Side-chain changes in a minibinder against an HxlR family regulator

The binder covered a largely hydrophobic, helical surface on an HxlR family transcriptional regulator from Bacteroidota, bordered by a loop carrying two arginines. All structures and binding effects described here were computed, and none was measured.

Target sequence: MAERKTNSSNYQNQSFLENKCPLNELLYSMSRRWTTDILFCIEEGKNRFSAIREELTYITDHILSDRLKVLEKSGLISRLQFPGMPPKVTYSLTDNGVELCRLLEQLCEFSSIIYEDKTVTALTA

Starting binder, 67 residues in three helices: SPDEDEEKYQARFILLVEGYLFVKAKQAGELSKEEQQAIVNSIREFAASKGIESEEIERFIAKLMAQ

Structure prediction before any mutation:
């Protein structure tokens, strides 16, 4: 998907959705299972690793750790570490993370219209 | 859950986002007929490349066009 060439004039109109580079990277990040659920957990105040794990039954520690790292690198959450033994770590939404959650709710509503049910199959499969 | 389920989950999420943006641009009058067809073709090609069944792809496109 990221291999699309942009220097061809014949592809500009066909590339409307595919050539928005920041959107492309955002789509890949958000399309991985659990990512939206994790964001919603943090938005709701479940902001520690253990709290998110308890909310998202069946997520593995490896997957949760990976998703949190990607979200932080994407600028959607902030990781706060407090001194102690062991150190306490919490997560919070950045301004961009808050805006993304608002868009994700609109996408959930759109999905219900497109798939003719109240369950978001693309996000919860 | 199989790796196939994960790949199709990702594909459907991406299609949902692209479909949403397409519908918004179409409703705002920002897309010519040619541009709409090009985007629909891109949606079709992407979905097929991810192994989504042709019937499912065409149902999705029909729903987008009805919006």
């Amino acid at each position: 998907m990221a291999e699309r060439k942009t220097n061809s004039s014949n592809y500009q109109n066909q590339s409307f959705l595919e050539n928005k580079c920041p959107l492309n990277e955002l789509l890949y990040s958000m399309s991985r299972r659990w990512t939206t659920d994790i964001l919603f957990c943090i938005e709701e105040g479940k902001n520690r690793f253990s709290a998110i794990r308890e909310e998202l039954t069946y997520i593995t520690d490896h997957i949760l750790s990976d998703r949190l790292k990607v979200l932080e690198k994407s600028g959607l959450i902030s990781r706060l570490q407090f001194p102690g033994m062991p150190p306490k770590v919490t997560y919070s939404l950045t301004d961009n993370g808050v805006e993304l959650c608002r868009l994700l709710e609109q996408l959930c509503e759109f999905s219900s219209i497109i798939y003719e049910d109240k369950t978001v199959t693309a996000l919860t499969a | 859950s199989p790796d196939e389920d994960e790949e199709k989950y990702q594909a459907r999420f991406i299609l949902l986002v692209e479909g949403y943006l397409f519908v918004k641009a179409k409703q705002a009058g920002e897309l010519s007929k040619e541009e709409q067809q090009a985007i629909v073709n891109s949606i079709r090609e992407f979905a097929a490349s991810k192994g989504i069944e042709s019937e499912e792809i065409e149902r999705f496109i029909a729903k987008l066009m009805a919006q």

The binder's first helix supplied most of the interface, running from target Arg33 past Ser31 and Leu27 to Leu107 and Phe110. Its third helix covered target Ile114. Each design was made from, and compared with, the best so far, called the working design. Changes always refer to binder residues.

Design 1 was Tyr9Arg + Leu16Thr. Tyr9 had lain against target Arg33, Ala122 and Ala125, and Leu16 against target Phe110 and Ser111. The predicted effect on binding, judged against the starting design, was a reduction. Arg9 hydrogen-bonded to the target Ser31 backbone but left both alanines, and binder Glu6 lost its salt bridge to target Arg33. Thr16 kept the leucine's partners. A positive charge beside Arg33 or a smaller, more polar residue 16 could have been responsible.

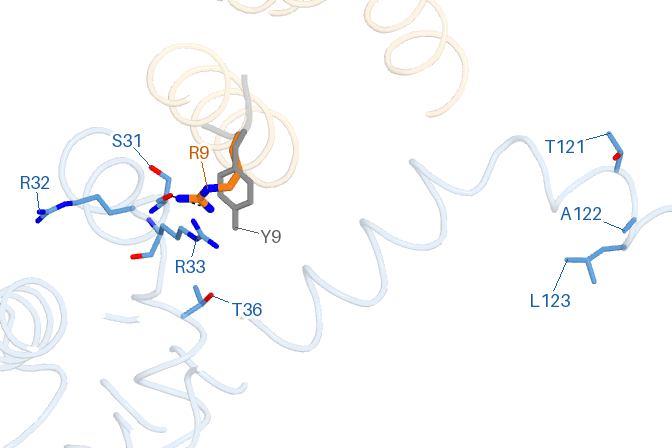
Tyr9Arg, with the old side chain gray, the new one orange, and target residues including Ser31, Arg33 and Ala122 blue. Each close-up shows one of several predicted models, with close polar atoms joined by dashes; the text counts only contacts that most of the models share.

Design 2 was Phe13Met + Ile14Gln. Phe13 had contacted target Met30, Ser31, Thr36 and Leu123, and Ile14 had met target Leu27. With these changes introduced, the predicted affinity fell. The binder moved, Met13 retained only Ser31 and Leu123, and Gln14 merely grazed target Leu17 and Tyr28. Both changes probably thinned the hydrophobic center of the interface.

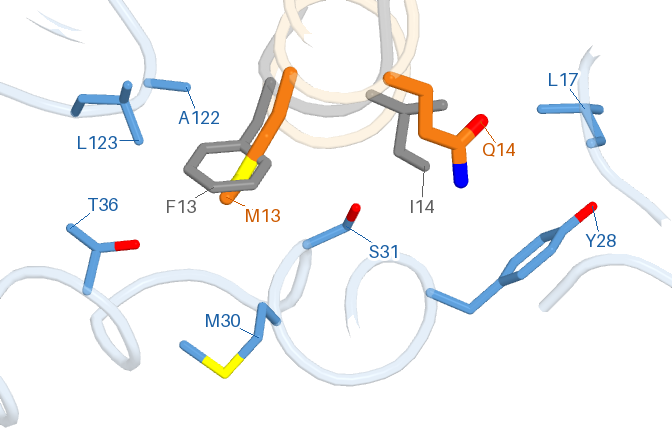
Phe13Met + Ile14Gln with target Tyr28, Met30, Ser31, Thr36 and Leu123.

Design 3, Leu16Lys + Phe22Tyr, replaced the leucine on target Phe110 and Ser111 and a phenylalanine with no regular partner. According to the prediction, it was worse at holding the target. Lys16 turned to target Tyr115, and the displaced binder lost contacts from Val17, Tyr20 and Phe60. The hydrophobic site of residue 16 likely accommodated a charge poorly.

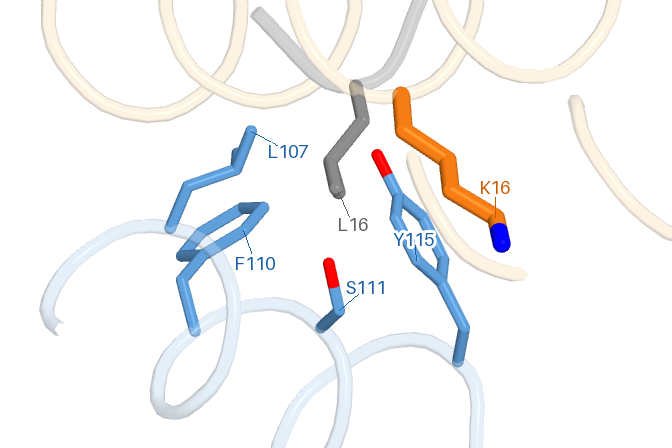
Leu16Lys with target Leu107, Phe110, Ser111 and Tyr115.

Design 4 was Glu18Lys + Tyr20Phe + Ala25Ile + Glu35Ala. Of the old residues, only Tyr20 had been well engaged, hydrogen-bonding to target Gln106 and resting on Leu107 and Phe110. The modeled complex suggested about the same binding, and the changes were not kept. Phe20 met the same residues without the hydrogen bond, while Lys18 bonded to target Asn19 and Ile25 reached target Asn13. These peripheral additions may have been worth little, or offset by losses.

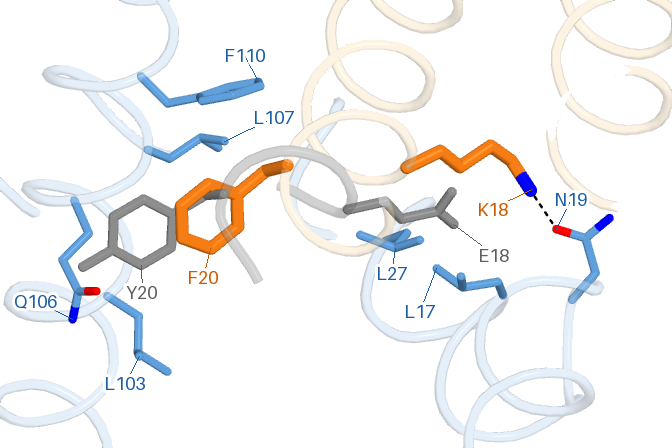
Tyr20Phe + Glu18Lys with target Asn19, Gln106, Leu107 and Phe110.

Design 5 was Gln10Ser + Glu30Gln. Gln10 had hydrogen-bonded to target Ser31, while Glu30 sat in a binder loop without lasting contact. The computed effect on binding was an improvement, and this became the working design. Ser10 bonded to the backbone of Ser31, and the binder resettled, adding packing from Glu6, Ile14 and Gln67 to target Arg33, Tyr28 and Ile114, respectively. The shorter side chain may have let the helix seat more closely, although it was not tested apart from Glu30Gln.

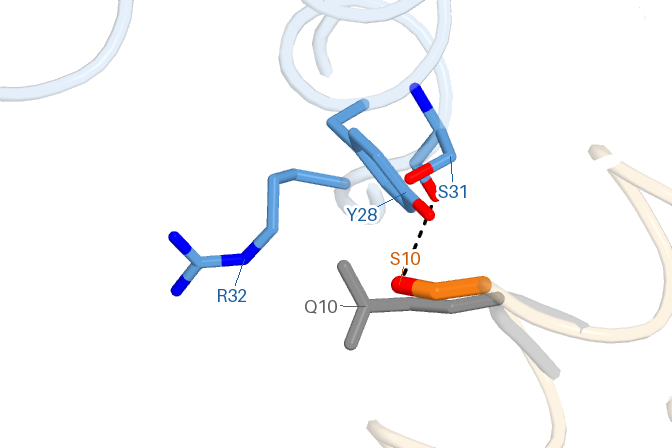
Gln10Ser with target Tyr28, Ser31 and Arg32.

Design 6 was Phe13Ser + Leu15Met. Phe13 had sat among target Leu27, Met30, Ser31 and Thr36, whereas Leu15 had no consistent partner. With the pair introduced, the predicted affinity fell sharply. Ser13 reached only Ser31, and Met15 remained unengaged. Serine was probably much too small to fill the space left by the ring.

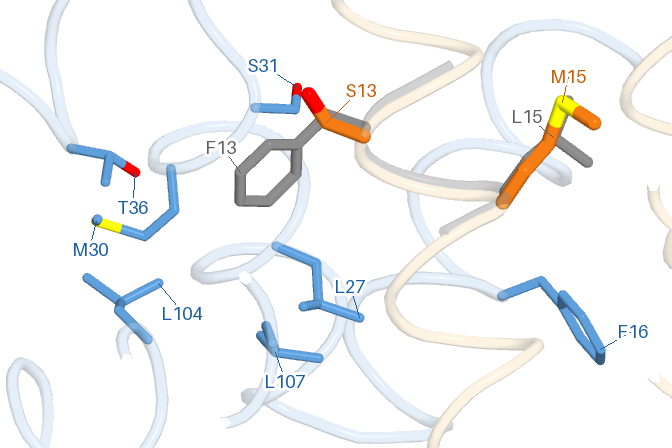
Phe13Ser + Leu15Met with target Leu27, Met30, Ser31 and Thr36.

Design 7 was Phe13Tyr + Tyr20Phe + Ile43Met + Lys63Ala. Phe13 had occupied that same site, Tyr20 had bonded to target Gln106, Lys63 had leaned on target Ile114, and Ile43 had been outside the interface. The prediction made this binder better at holding the target, and all four changes were carried forward. Tyr13 kept the ring's contacts with target Leu27, Met30 and Ser31, reached Leu123 and hydrogen-bonded to Thr36. Phe20 stayed on target Leu107 and Phe110, and Ala63 on target Ile114, while binder Tyr9, Leu16 and Leu64 gained contacts. A hydroxyl meeting a threonine in an otherwise largely nonpolar site was a plausible benefit, but no single change was isolated.

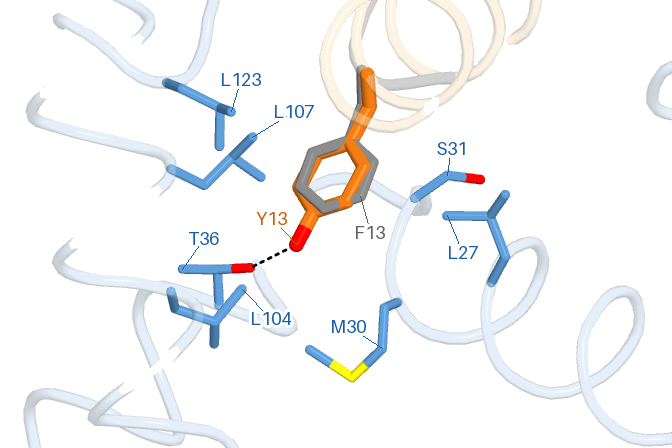
Phe13Tyr with target Leu27, Met30, Ser31, Thr36 and Leu123.

Design 8 was Ser10Gln + Tyr13Phe + Phe20Tyr + Lys24Thr. Ser10 and Tyr13 had bonded to target Ser31 and Thr36, Phe20 had covered target Leu107 and Phe110, and Lys24 had been unengaged. The modeled complex suggested much looser binding. The hydrogen bonds to Thr36 and the Ser31 backbone disappeared, and Tyr20 did not recover its bond to target Gln106. Undoing three earlier changes together probably cost the helix its improved fit.

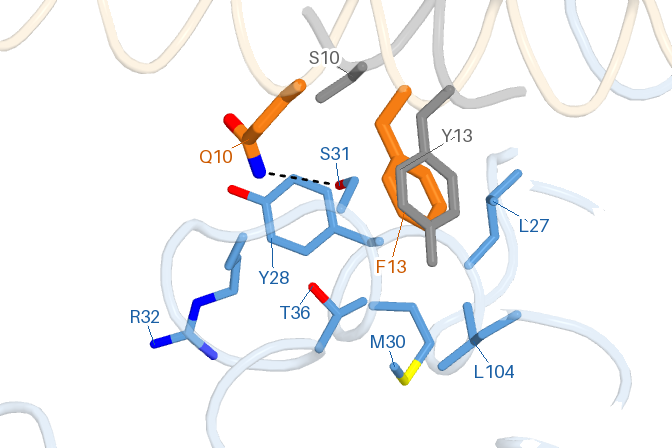
Tyr13Phe + Ser10Gln with target Met30, Ser31, Arg32 and Thr36.

Design 9, Val17Phe + Phe46Ala, altered the valine between target Leu27 and Leu107 and a second-helix residue outside the interface. The predicted effect was roughly neutral, so the working design stood. Phe17 kept both partners and added target Leu103 as the binder adjusted its position. The site apparently had room for a larger hydrophobic group, with no evident net benefit.

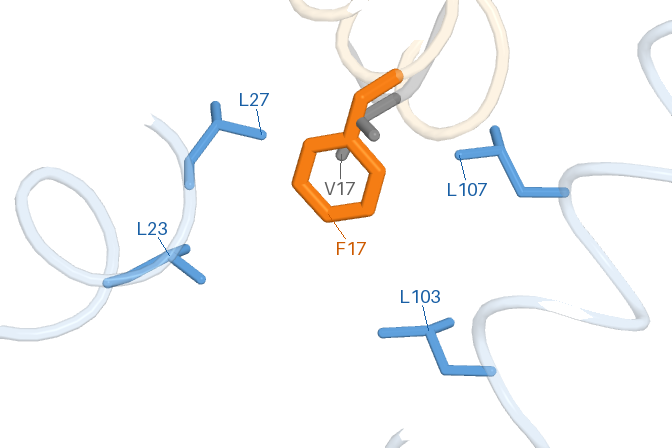
Val17Phe with target Leu23, Leu27, Leu103 and Leu107.

Design 10 was Tyr13Asn + Val17Ile + Glu18Gln + Glu45Ile. Tyr13 had filled the site by target Thr36, Val17 had met target Leu27 and Leu107, Glu18 had brushed that same Leu27, and Glu45 had no partner. With these changes, the computed affinity dropped steeply. Asn13 bonded to the target Ser31 backbone but gave up the tyrosine's other partners, whereas Ile17 kept those of valine. Loss of the ring was the likeliest cause.

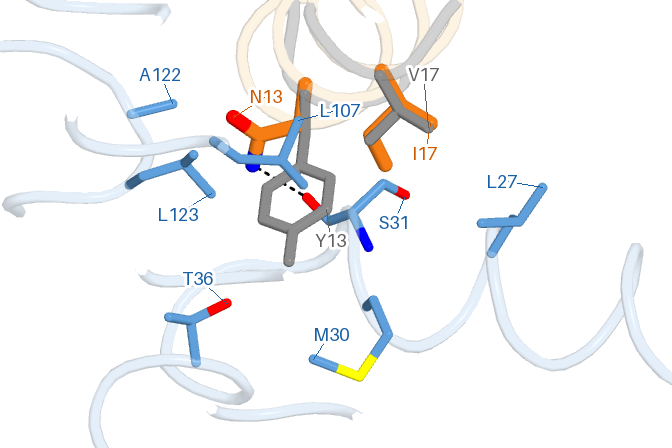
Tyr13Asn + Val17Ile with target Leu27, Ser31, Thr36 and Leu107.

Design 11, Glu18Met + Phe20Tyr, changed the glutamate at the edge of target Leu27 and the ring on target Leu107 and Phe110. According to the prediction, it held the target less well. Tyr20 regained the hydrogen bond to target Gln106, but Met18 found no partner and binder Tyr13 lost touch with target Leu27. The contacts did not clearly explain the decline.

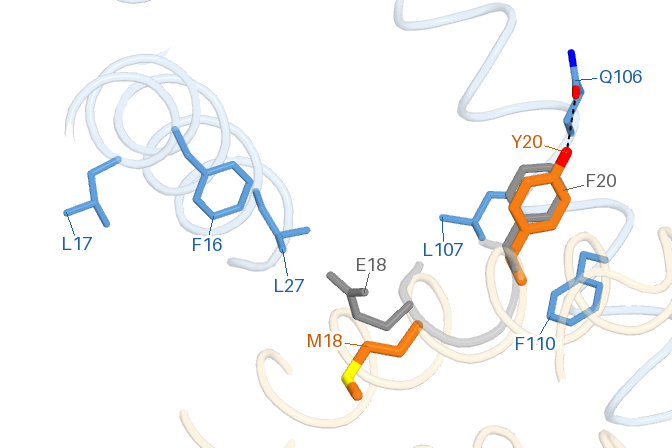
Phe20Tyr + Glu18Met with target Leu27, Gln106, Leu107 and Phe110.

Design 12 was Tyr9Trp + Arg59Thr + Phe60Trp + Gln67Arg. Tyr9 had spanned target Ser31, Arg32, Arg33 and Ala122, Phe60 and Gln67 had shared target Ile114, and Arg59 had been unengaged. The model pointed to much weaker binding. Trp60 and Arg67 kept their predecessors' partners, but Trp9 left Arg32 and Ala122 for target Ala125, and binder Leu64 came away from Ile114. Either bulky tryptophan could have pushed the binder out of place.

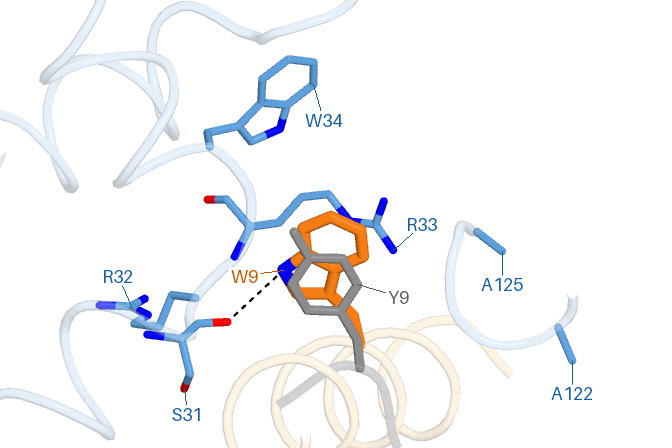
Tyr9Trp with target Ser31, Arg32, Arg33, Ala122 and Ala125.

Design 13, Tyr13Met + Glu18Ala, replaced the tyrosine bonded to target Thr36 and the glutamate skirting target Leu27. With both introduced, the predicted affinity fell greatly. The binder could not be placed reliably, so no new contacts could be assigned. Methionine offers neither a ring nor a hydroxyl, which probably mattered more than trimming the marginal glutamate.

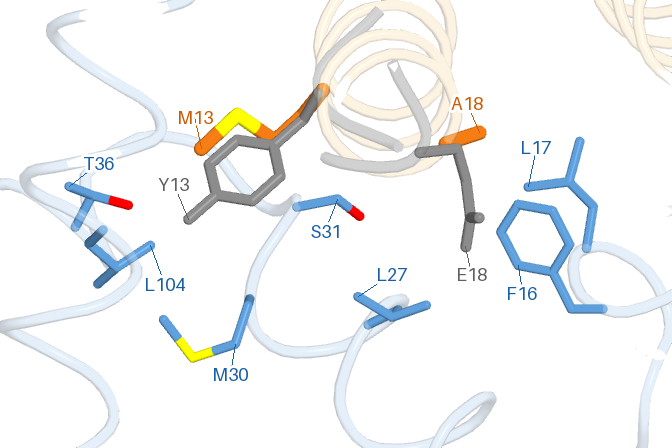
Tyr13Met + Glu18Ala with target Leu27, Met30, Ser31 and Thr36.

Design 14 was Val17Lys + Ala63Val. Val17 had nestled between target Leu27 and Leu107, and Ala63 against target Ile114. The computed effect was a large reduction in binding, and the model gave no trustworthy arrangement of the complex. Burying a charge between two leucines is costly, making Lys17 the more likely cause.

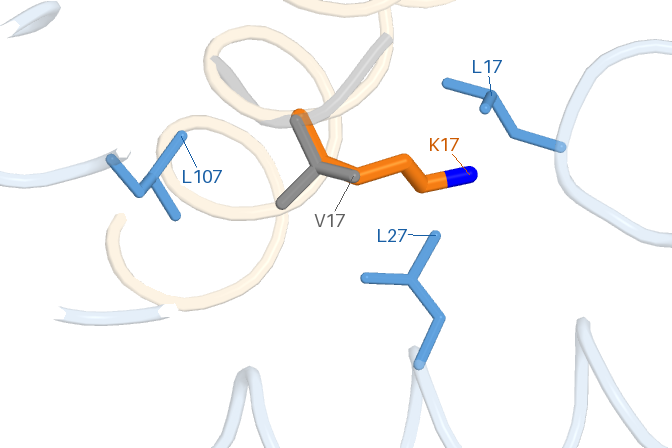
Val17Lys, overlaid on the working design's pose, with target Leu17, Leu27 and Leu107.

Design 15 was Ser10Gln + Tyr13Phe + Val17Leu + Glu18Ser. The first two residues had bonded to target Ser31 and Thr36, and the others had lain on or near target Leu27. The prediction made this binder far worse at holding the target. The bonds to Thr36 and the Ser31 backbone were again lost, and Leu17 only skimmed target Leu27 and Leu107. The resemblance to design 8 implicated the two shared reversions, though Leu17 may have contributed.

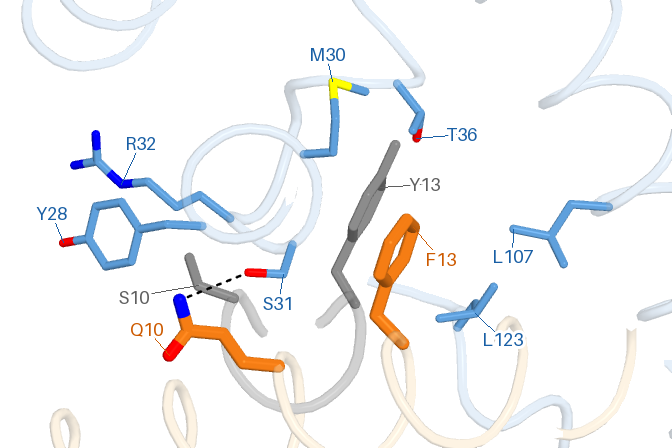
Tyr13Phe + Ser10Gln with target Met30, Ser31, Thr36 and Leu107.

Design 16 was Glu6Ile + Tyr13Phe. Glu6 had formed a salt bridge with target Arg33, and Tyr13 a hydrogen bond with target Thr36. The modeled complex suggested greatly loosened binding. Ile6 made no lasting contact, and Phe13 lost the hydrogen bond along with target Leu27 and Leu123. Both polar links may have helped position the helix, but their shares could not be separated.

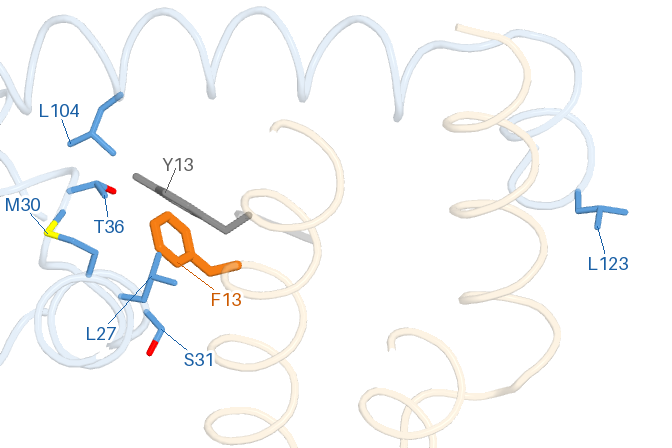
Tyr13Phe with target Leu27, Met30, Ser31, Thr36 and Leu123.

Design 17, Glu6Lys + Leu15Pro, replaced the glutamate paired with target Arg33 and an unengaged leucine in the first helix. The predicted effect was a large loss of binding, with no dependable placement of the binder. Lysine could have been repelled by Arg33, and proline could have disrupted the main binding helix.

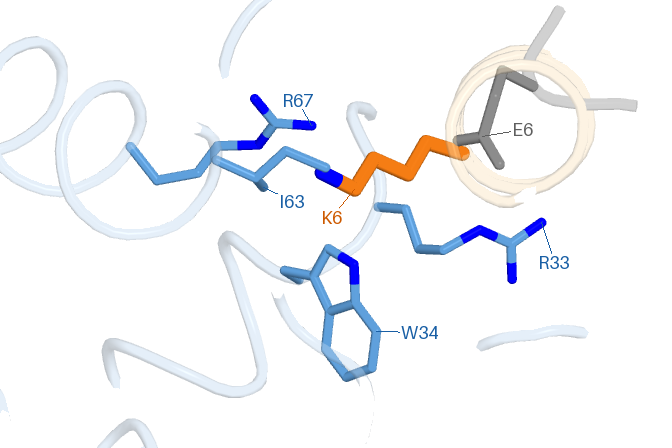
Glu6Lys, overlaid on the working design's pose, with target Arg33, Trp34, Ile63 and Arg67.

The best overall was design 7, which was predicted to bind far better than the start. It carried Gln10Ser + Phe13Tyr + Tyr20Phe + Glu30Gln + Ile43Met + Lys63Ala, and its interface was modeled with confidence.

Final binder: SPDEDEEKYSARYILLVEGFLFVKAKQAGQLSKEEQQAIVNSMREFAASKGIESEEIERFIAALMAQ

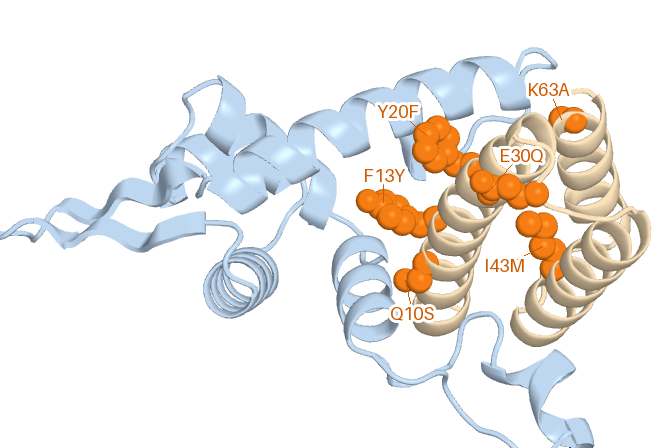
The final complex, with the target pale blue, the binder pale orange and the side chains that differ from the start as orange spheres.

The predictions favored a binder whose first helix combined a hydrophobic face with a few well-placed polar groups. The clearest preference was for an aromatic ring at position 13, best a tyrosine able to bond to target Thr36. Less directly, since changes always came in groups, they favored a small hydrogen-bonding serine at 10 against target Ser31, glutamate at 6 opposite target Arg33, and tyrosine at 9 along the same loop. Nonpolar residues at 14, 16, 17 and 20 suited target Leu27, Leu107 and Phe110, while binder Phe60, Ala63 and Leu64 covered target Ile114. The predictions weighed against designs with a nonaromatic residue at 13, lysine at 16 or 17, positive charge at 6 or 9, tryptophans at 9 and 60, or proline within the first helix.